Mutating a minibinder against ExsC

The target is ExsC, a transcriptional anti-antiactivator from Pseudomonas aeruginosa: MDLTSKVNRLLAEFAGRIGLPSLSLDEEGMASLLFDEQVGVTLLLLAERERLLLEADVAGIDVLGEGIFRQLASFNRHWHRFDLHFGFDELTGKVQLYAQILAAQLTLECFEATLANLLDHAEFWQRLLPCDSDREAVAAVGMRV

The starting design is a 93-residue minibinder: GIVIRLNNRYTRHAFIGVRRLGEEKADEVILRSRELIERSRLGIELVVLEQFKEDEETGERKKTLVLIFDFDPDISDEDINDFLYDILAIILN

Computed backbone of the complex, before any changes:
């Protein structure tokens, strides 16, 4: 079974678990998801490099404050702890978080864990980074402890 | 404001972001958080990210403080929750 078919089987299984009717890669090896109407995630299979990339949208540059890239770089220094790193897509003007999974390690459990980690970080940074959300933030902890 | 994200069982991280923090309070939060880690005797590591941002209207320096806690796999969810509650108490007081 080729890598694209293997990934499409995994994505179909994932879709079934979360109640989506279907999920598969397009002709360019891409699929897009929107979680909770808020976090856009793009999947991209790099078949030649035998890995699946996951890209989460965090914020457009137009809503970010001065010094943002220093903070992103400071986070990236710790990439080895989180298995994630920031980047900036100049074509779309978006700050994004990136994760990858080697094809040899690609299981449904690994995919779900990687995606959950990516979504948790993306949601946090979506709430923290934009300047137009500098109003008093809610101090309440609504998150499960 | 404060932004909090608790990790699920897959990643063992917790994130707390605090905006518009005075420099003195930020230093206090960092110090007391590290002291709490030491006293807990839990395998917890702390990554601190800081960025000063000047308020355009007042010229006052504000700091965005991000605390990221990395928990050893052996720490129970109860101990994590208790620890984070104490961290929040440090920040809010």

The site is a mostly helical face of ExsC, where hydrophobic F75, F82, F124, W125 and L128 lie alongside charged R81, D120, E123 and R127. The binder lays four strands across it, covering the hydrophobic patch with V3, F15, V47, L49, V66 and I68.

Every structure and outcome here comes from computation, and none from a measurement of binding. Each variant is made from the parent sequence, the best design so far, and its mutations carry forward only if it becomes the new parent. All mutations are in the binder.

F15M, on the second strand, is predicted to boost binding and is kept. Methionine touches target H121 and F124 just as phenylalanine does, but the binder shifts and its H13 gains a hydrogen bond to H121. A flexible chain may let the strand settle more comfortably than a rigid ring does.

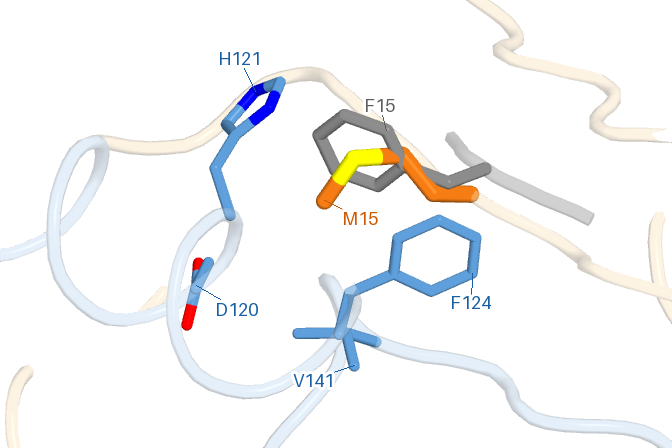
F15M beside target D120, H121 and F124, with the old side chain gray, the new one orange and target residues blue. The close-ups each come from a single predicted structure, whose polar contacts are dashed; the text goes by what most predictions agree on, which may be fewer bonds.

D70R, on the fourth strand, leaves predicted binding about the same. Aspartate only grazes target R81, whereas arginine hydrogen-bonds to its backbone and leans on target F82. The binder moves, however, and its H13 loses the bond to target H121, so gains and losses may cancel.

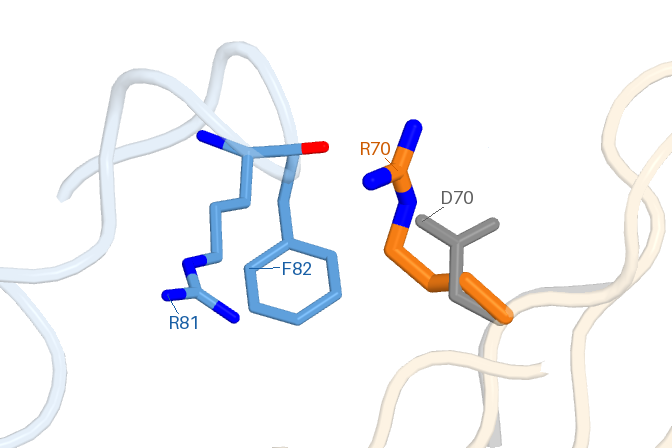
D70R with target R81 and F82.

M15G also makes little difference to predicted binding. Glycine gives up most of the packing against target H121 and F124, while the repositioned binder's N-terminal residues find the target's C-terminal tail. Methionine itself seems dispensable, though those new contacts may be compensating.

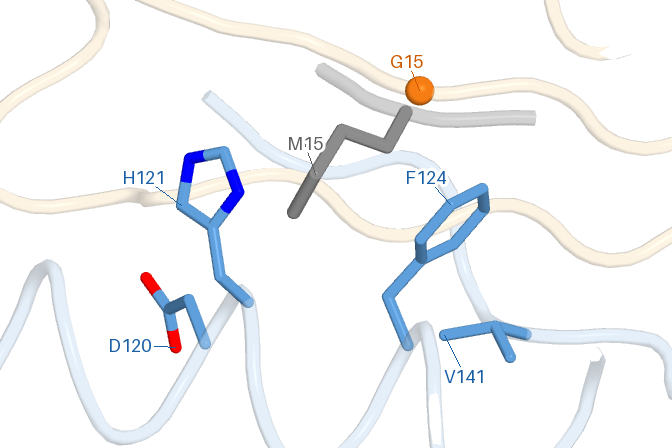
M15G near target H121 and F124.

M15F/R20N/E45D is predicted to diminish binding. The ring returns against target H121 and F124, binder position 20 trades a salt bridge with target D134 for hydrogen bonds to nearby backbone, and binder D45 preserves the salt bridge to target R81. Given the earlier comparison, phenylalanine is a plausible cause, but this variant does not isolate it.

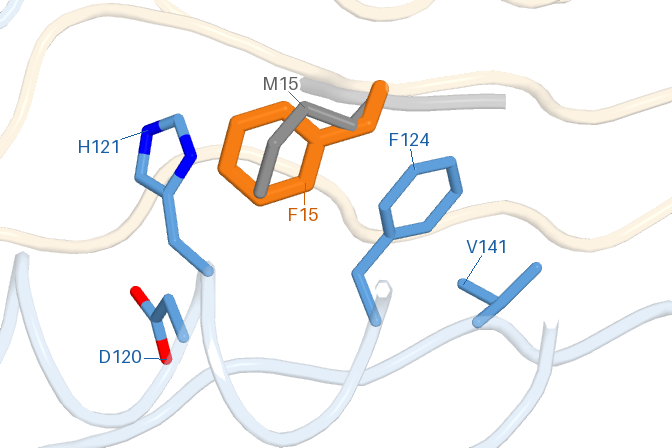
M15F next to target D120, H121 and F124.

I16Y is predicted to diminish binding sharply. This second-strand isoleucine only brushes target F124, yet with tyrosine the binder cannot be placed reliably. The larger ring might disturb the binder's own packing, but there are no dependable new contacts to judge from.

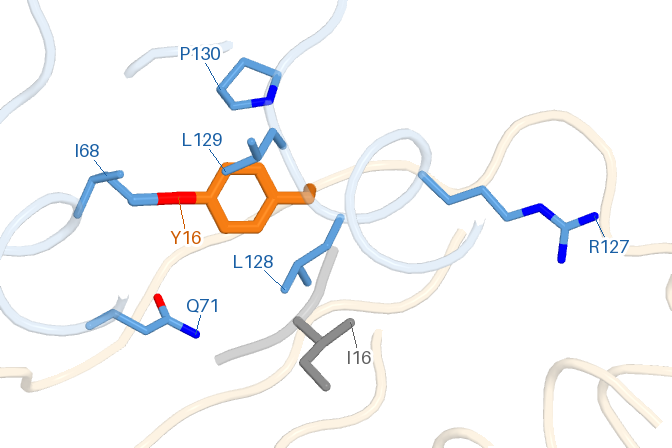
I16Y near target R127 and L128, with the old binder overlaid on the new pose.

R19K/Q51N brings a predicted boost in binding and becomes the parent. Where arginine sits loosely in the previous parent, lysine rests on target L128 and hydrogen-bonds to the backbone of L128, P130 and S133, whose carbonyls suit its charged tip. On the third strand, asparagine retains contact with target Q71 and adds a bond to the backbone of target E66. Either mutation could be responsible.

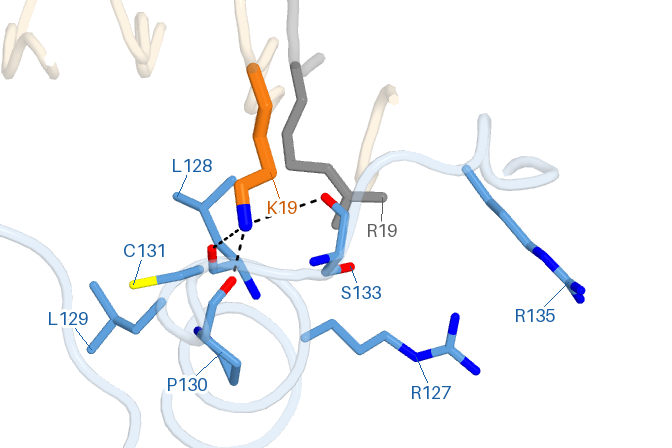
R19K among target L128, P130 and S133.

With M15K/K19E, predicted binding holds roughly steady. Binder K15 adds a salt bridge to target D120. Glutamate at 19, unable to donate hydrogen bonds to carbonyls, loses the backbone links and meets target A140 and V141 instead. One change may offset the other.

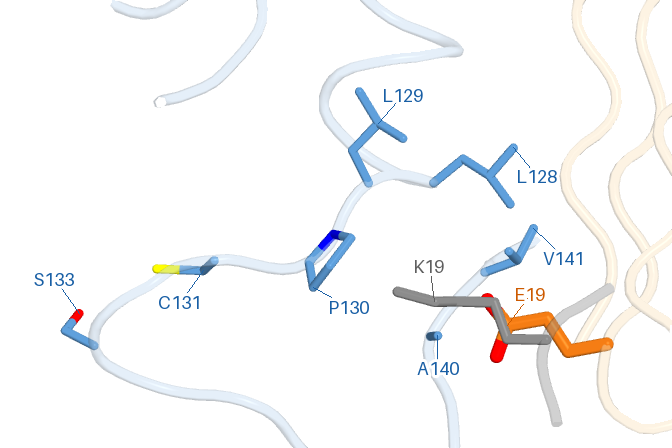
K19E with target L128, P130, A140 and V141.

L6I/E45D/K53R has little net effect on predicted binding. Isoleucine contacts target A140, aspartate maintains the salt bridge to target R81, and arginine reaches target G65 and C131. Binder R5 and N51 meanwhile lose packing against target D120 and Q71 respectively, perhaps cancelling any benefit.

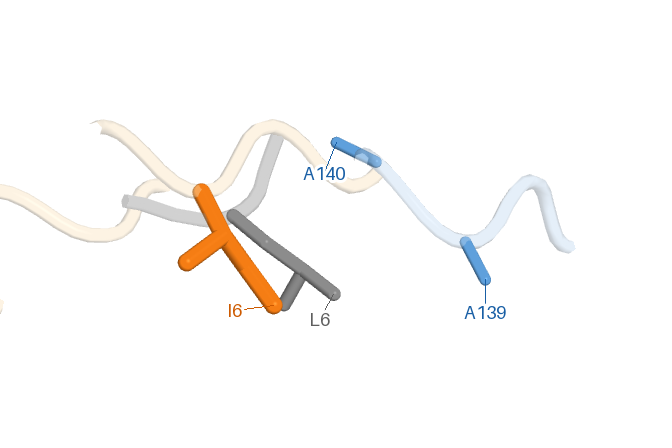
L6I beside target A139 and A140.

R5N/Y10V is predicted to leave binding much as it is. On the first strand, asparagine replaces arginine's salt bridge to target E123 with a hydrogen bond to the backbone of target D120. Valine, in the following loop, still touches target A113 as tyrosine does.

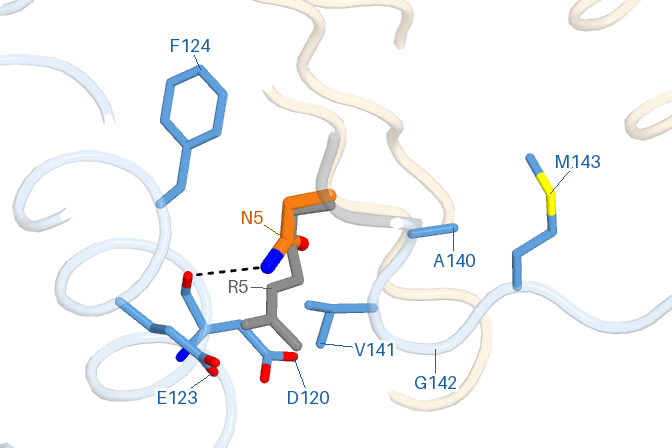
R5N near target D120, E123 and F124.

R5Q is predicted to boost binding and joins the parent sequence. Glutamine stays against target D120 and F124 but gives up the salt bridge to target E123. The contacts do not explain the gain, although they suggest that this acidic patch does not require a positive partner here.

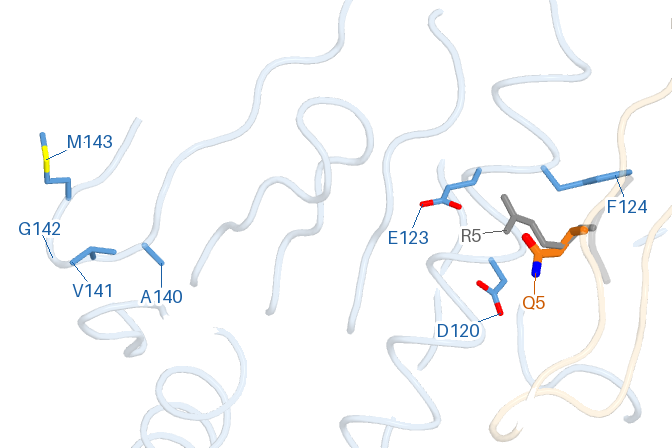
R5Q near target D120, E123 and F124.

R9P diminishes predicted binding. Neither residue makes lasting contact with ExsC, so the effect is probably indirect. Proline restricts the backbone and may reshape this loop, which could explain why binder V3 loses touch with target L128, and binder V47 with target F82.

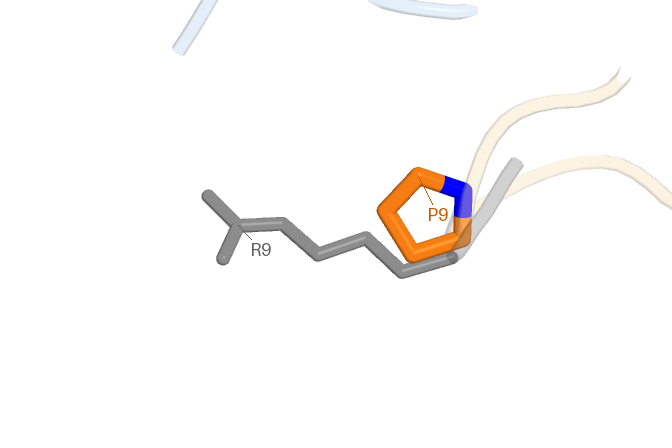
R9P, with no target residue close enough to draw.

For M15Y, the prediction is greatly diminished binding. Tyrosine still lies against target H121 and F124 and even hydrogen-bonds to H121, but the binder shifts, shedding contacts with target D120 and F82. Since phenylalanine also fares worse than methionine while glycine is tolerated, aromatic bulk is the likely problem.

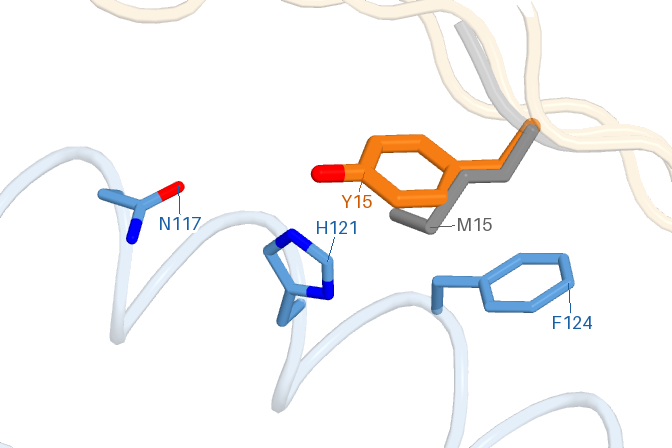
M15Y with target N117, H121 and F124, the old binder overlaid on the new pose.

V3L/L49Y is also predicted to diminish binding severely. Leucine keeps valine's partners and reaches the target's tail, while tyrosine leaves target W125 and gains target H78 and a bond to the backbone of F75. Binder Q5 comes away from target D120 and F124. Larger side chains may pry the sheet out of position, though neither can be singled out.

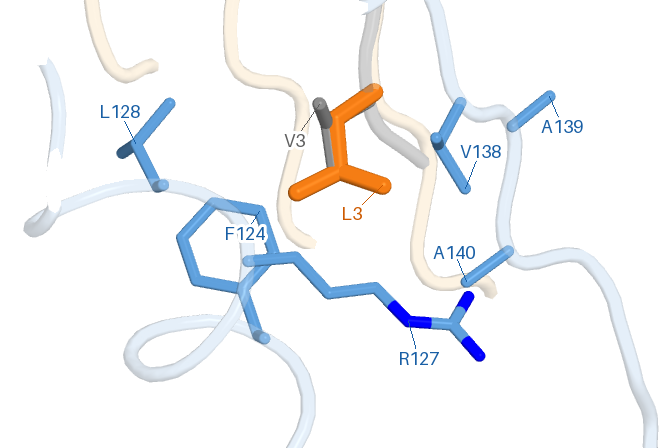
V3L with target F124, R127 and L128, the old binder overlaid on the new pose.

N7G gives a slight predicted boost in binding and is carried forward. Asparagine has no stable partner on ExsC, and glycine merely skims target D120. Elsewhere, binder Y10 gains a hydrogen bond to target E112, and the backbone of binder I4 gains one to target R127. A more flexible loop may allow these adjustments.

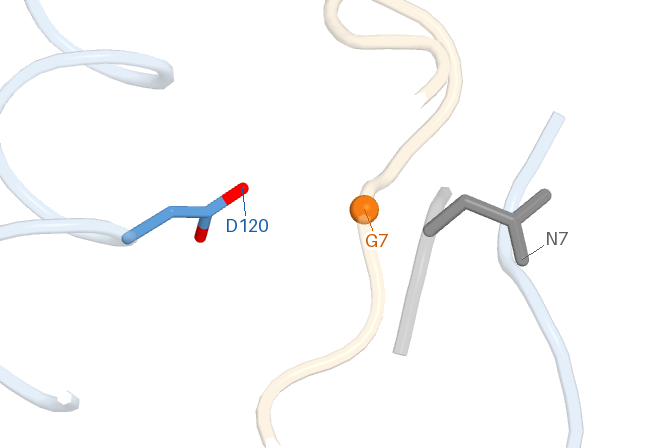
N7G near target D120, with the old binder overlaid on the new pose.

I16Y/E45Q is predicted to diminish binding drastically, and no trustworthy bound arrangement emerges. Glutamine lacks the charge that pairs binder E45 with target R81, but I16Y has the same effect alone, so little can be learned about position 45.

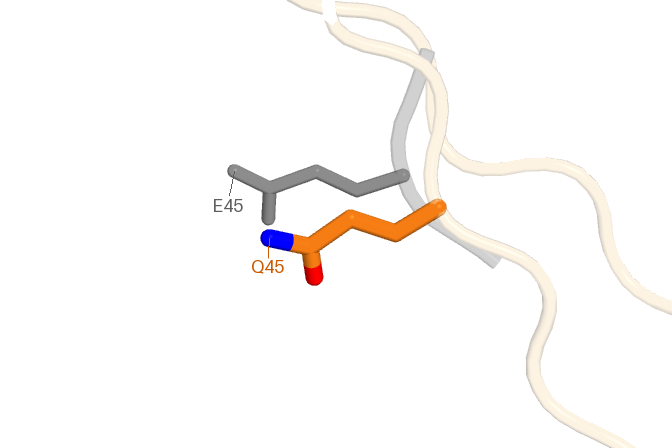
E45Q, with the old binder overlaid on the new pose and no target residue close enough to draw.

E45W/K53F/D70E boosts predicted binding, and all three mutations enter the parent. Tryptophan lies against target R81 without the old salt bridge, while the longer acid at binder position 70 takes over that bridge and touches target F82. Binder F53 has no persistent contact. An aromatic face and a carboxylate both suit arginine, so the pair may cooperate, though their contributions are not separated.

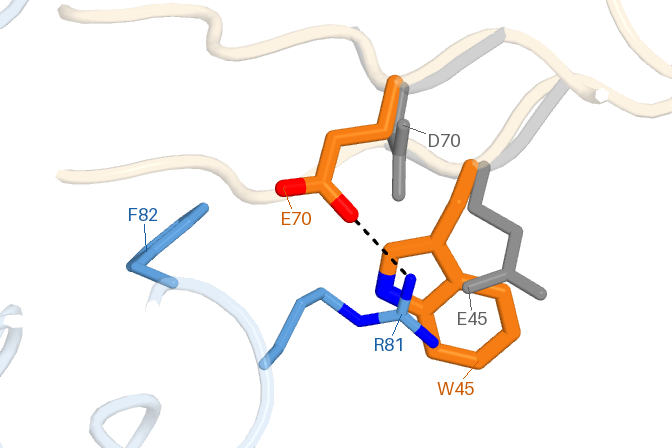
D70E and E45W around target R81 and F82.

H13K is predicted to diminish binding. Histidine on the second strand touches and hydrogen-bonds to target D120, whereas lysine bonds to target N117 and H121 instead. Binder Q5 also loses its bond to D120, suggesting that the geometry around this aspartate matters more than an opposite charge.

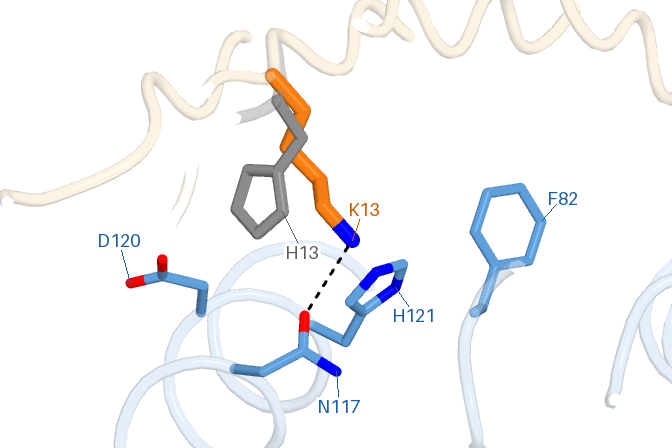
H13K among target N117, D120 and H121.

N51Q leaves predicted binding essentially unchanged, so asparagine stays. Restoring glutamine loosens the contact with target Q71, and binder K19 loses its bonds to the backbone of target L128 and P130. This hints that R19K drives the earlier paired gain, though the parent has since changed and those bonds appear dispensable.

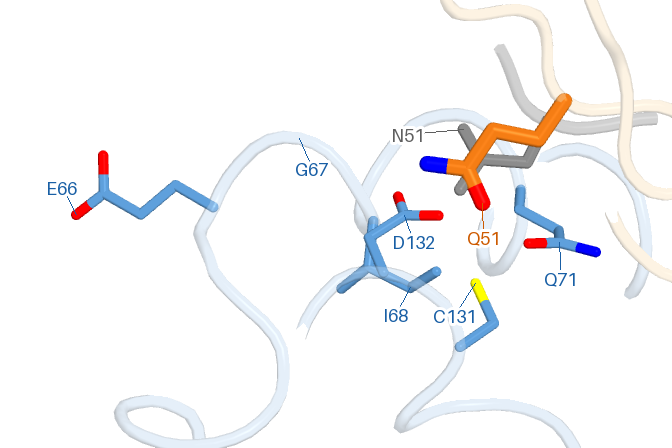
N51Q near target G67, I68 and Q71.

The best design carries R5Q/N7G/F15M/R19K/E45W/Q51N/K53F/D70E. Its interface is modelled with confidence, and it is predicted to bind far better than the start: GIVIQLGNRYTRHAMIGVKRLGEEKADEVILRSRELIERSRLGIWLVVLENFFEDEETGERKKTLVLIFEFDPDISDEDINDFLYDILAIILN

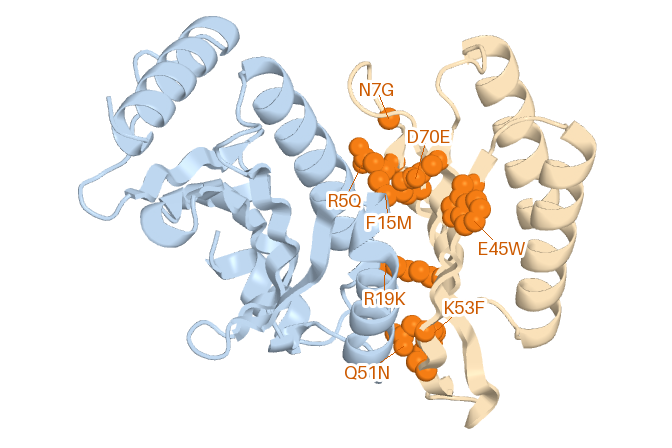
The final complex, with ExsC pale blue, the binder pale orange and side chains that differ from the start as orange spheres.

The predictions favor a sheet of modest hydrophobic side chains, binder V3, M15, V47, L49, V66 and I68, over target F75, F82, F124, W125 and L128. Around it, they favor hydrogen-bonding glutamine at 5 and histidine at 13 facing target D120, and the combination of tryptophan at 45 and glutamate at 70 around target R81. Lysine at 19 appears to suit the target loop after L128, and glycine at 7 helps slightly.

They disfavor aromatic rings at binder position 15, tyrosine at 16, proline at 9, lysine at 13, and enlarging 3 and 49 together. Extra contacts with the target's tail bring no reliable predicted benefit, so the fit against the helices deserves priority.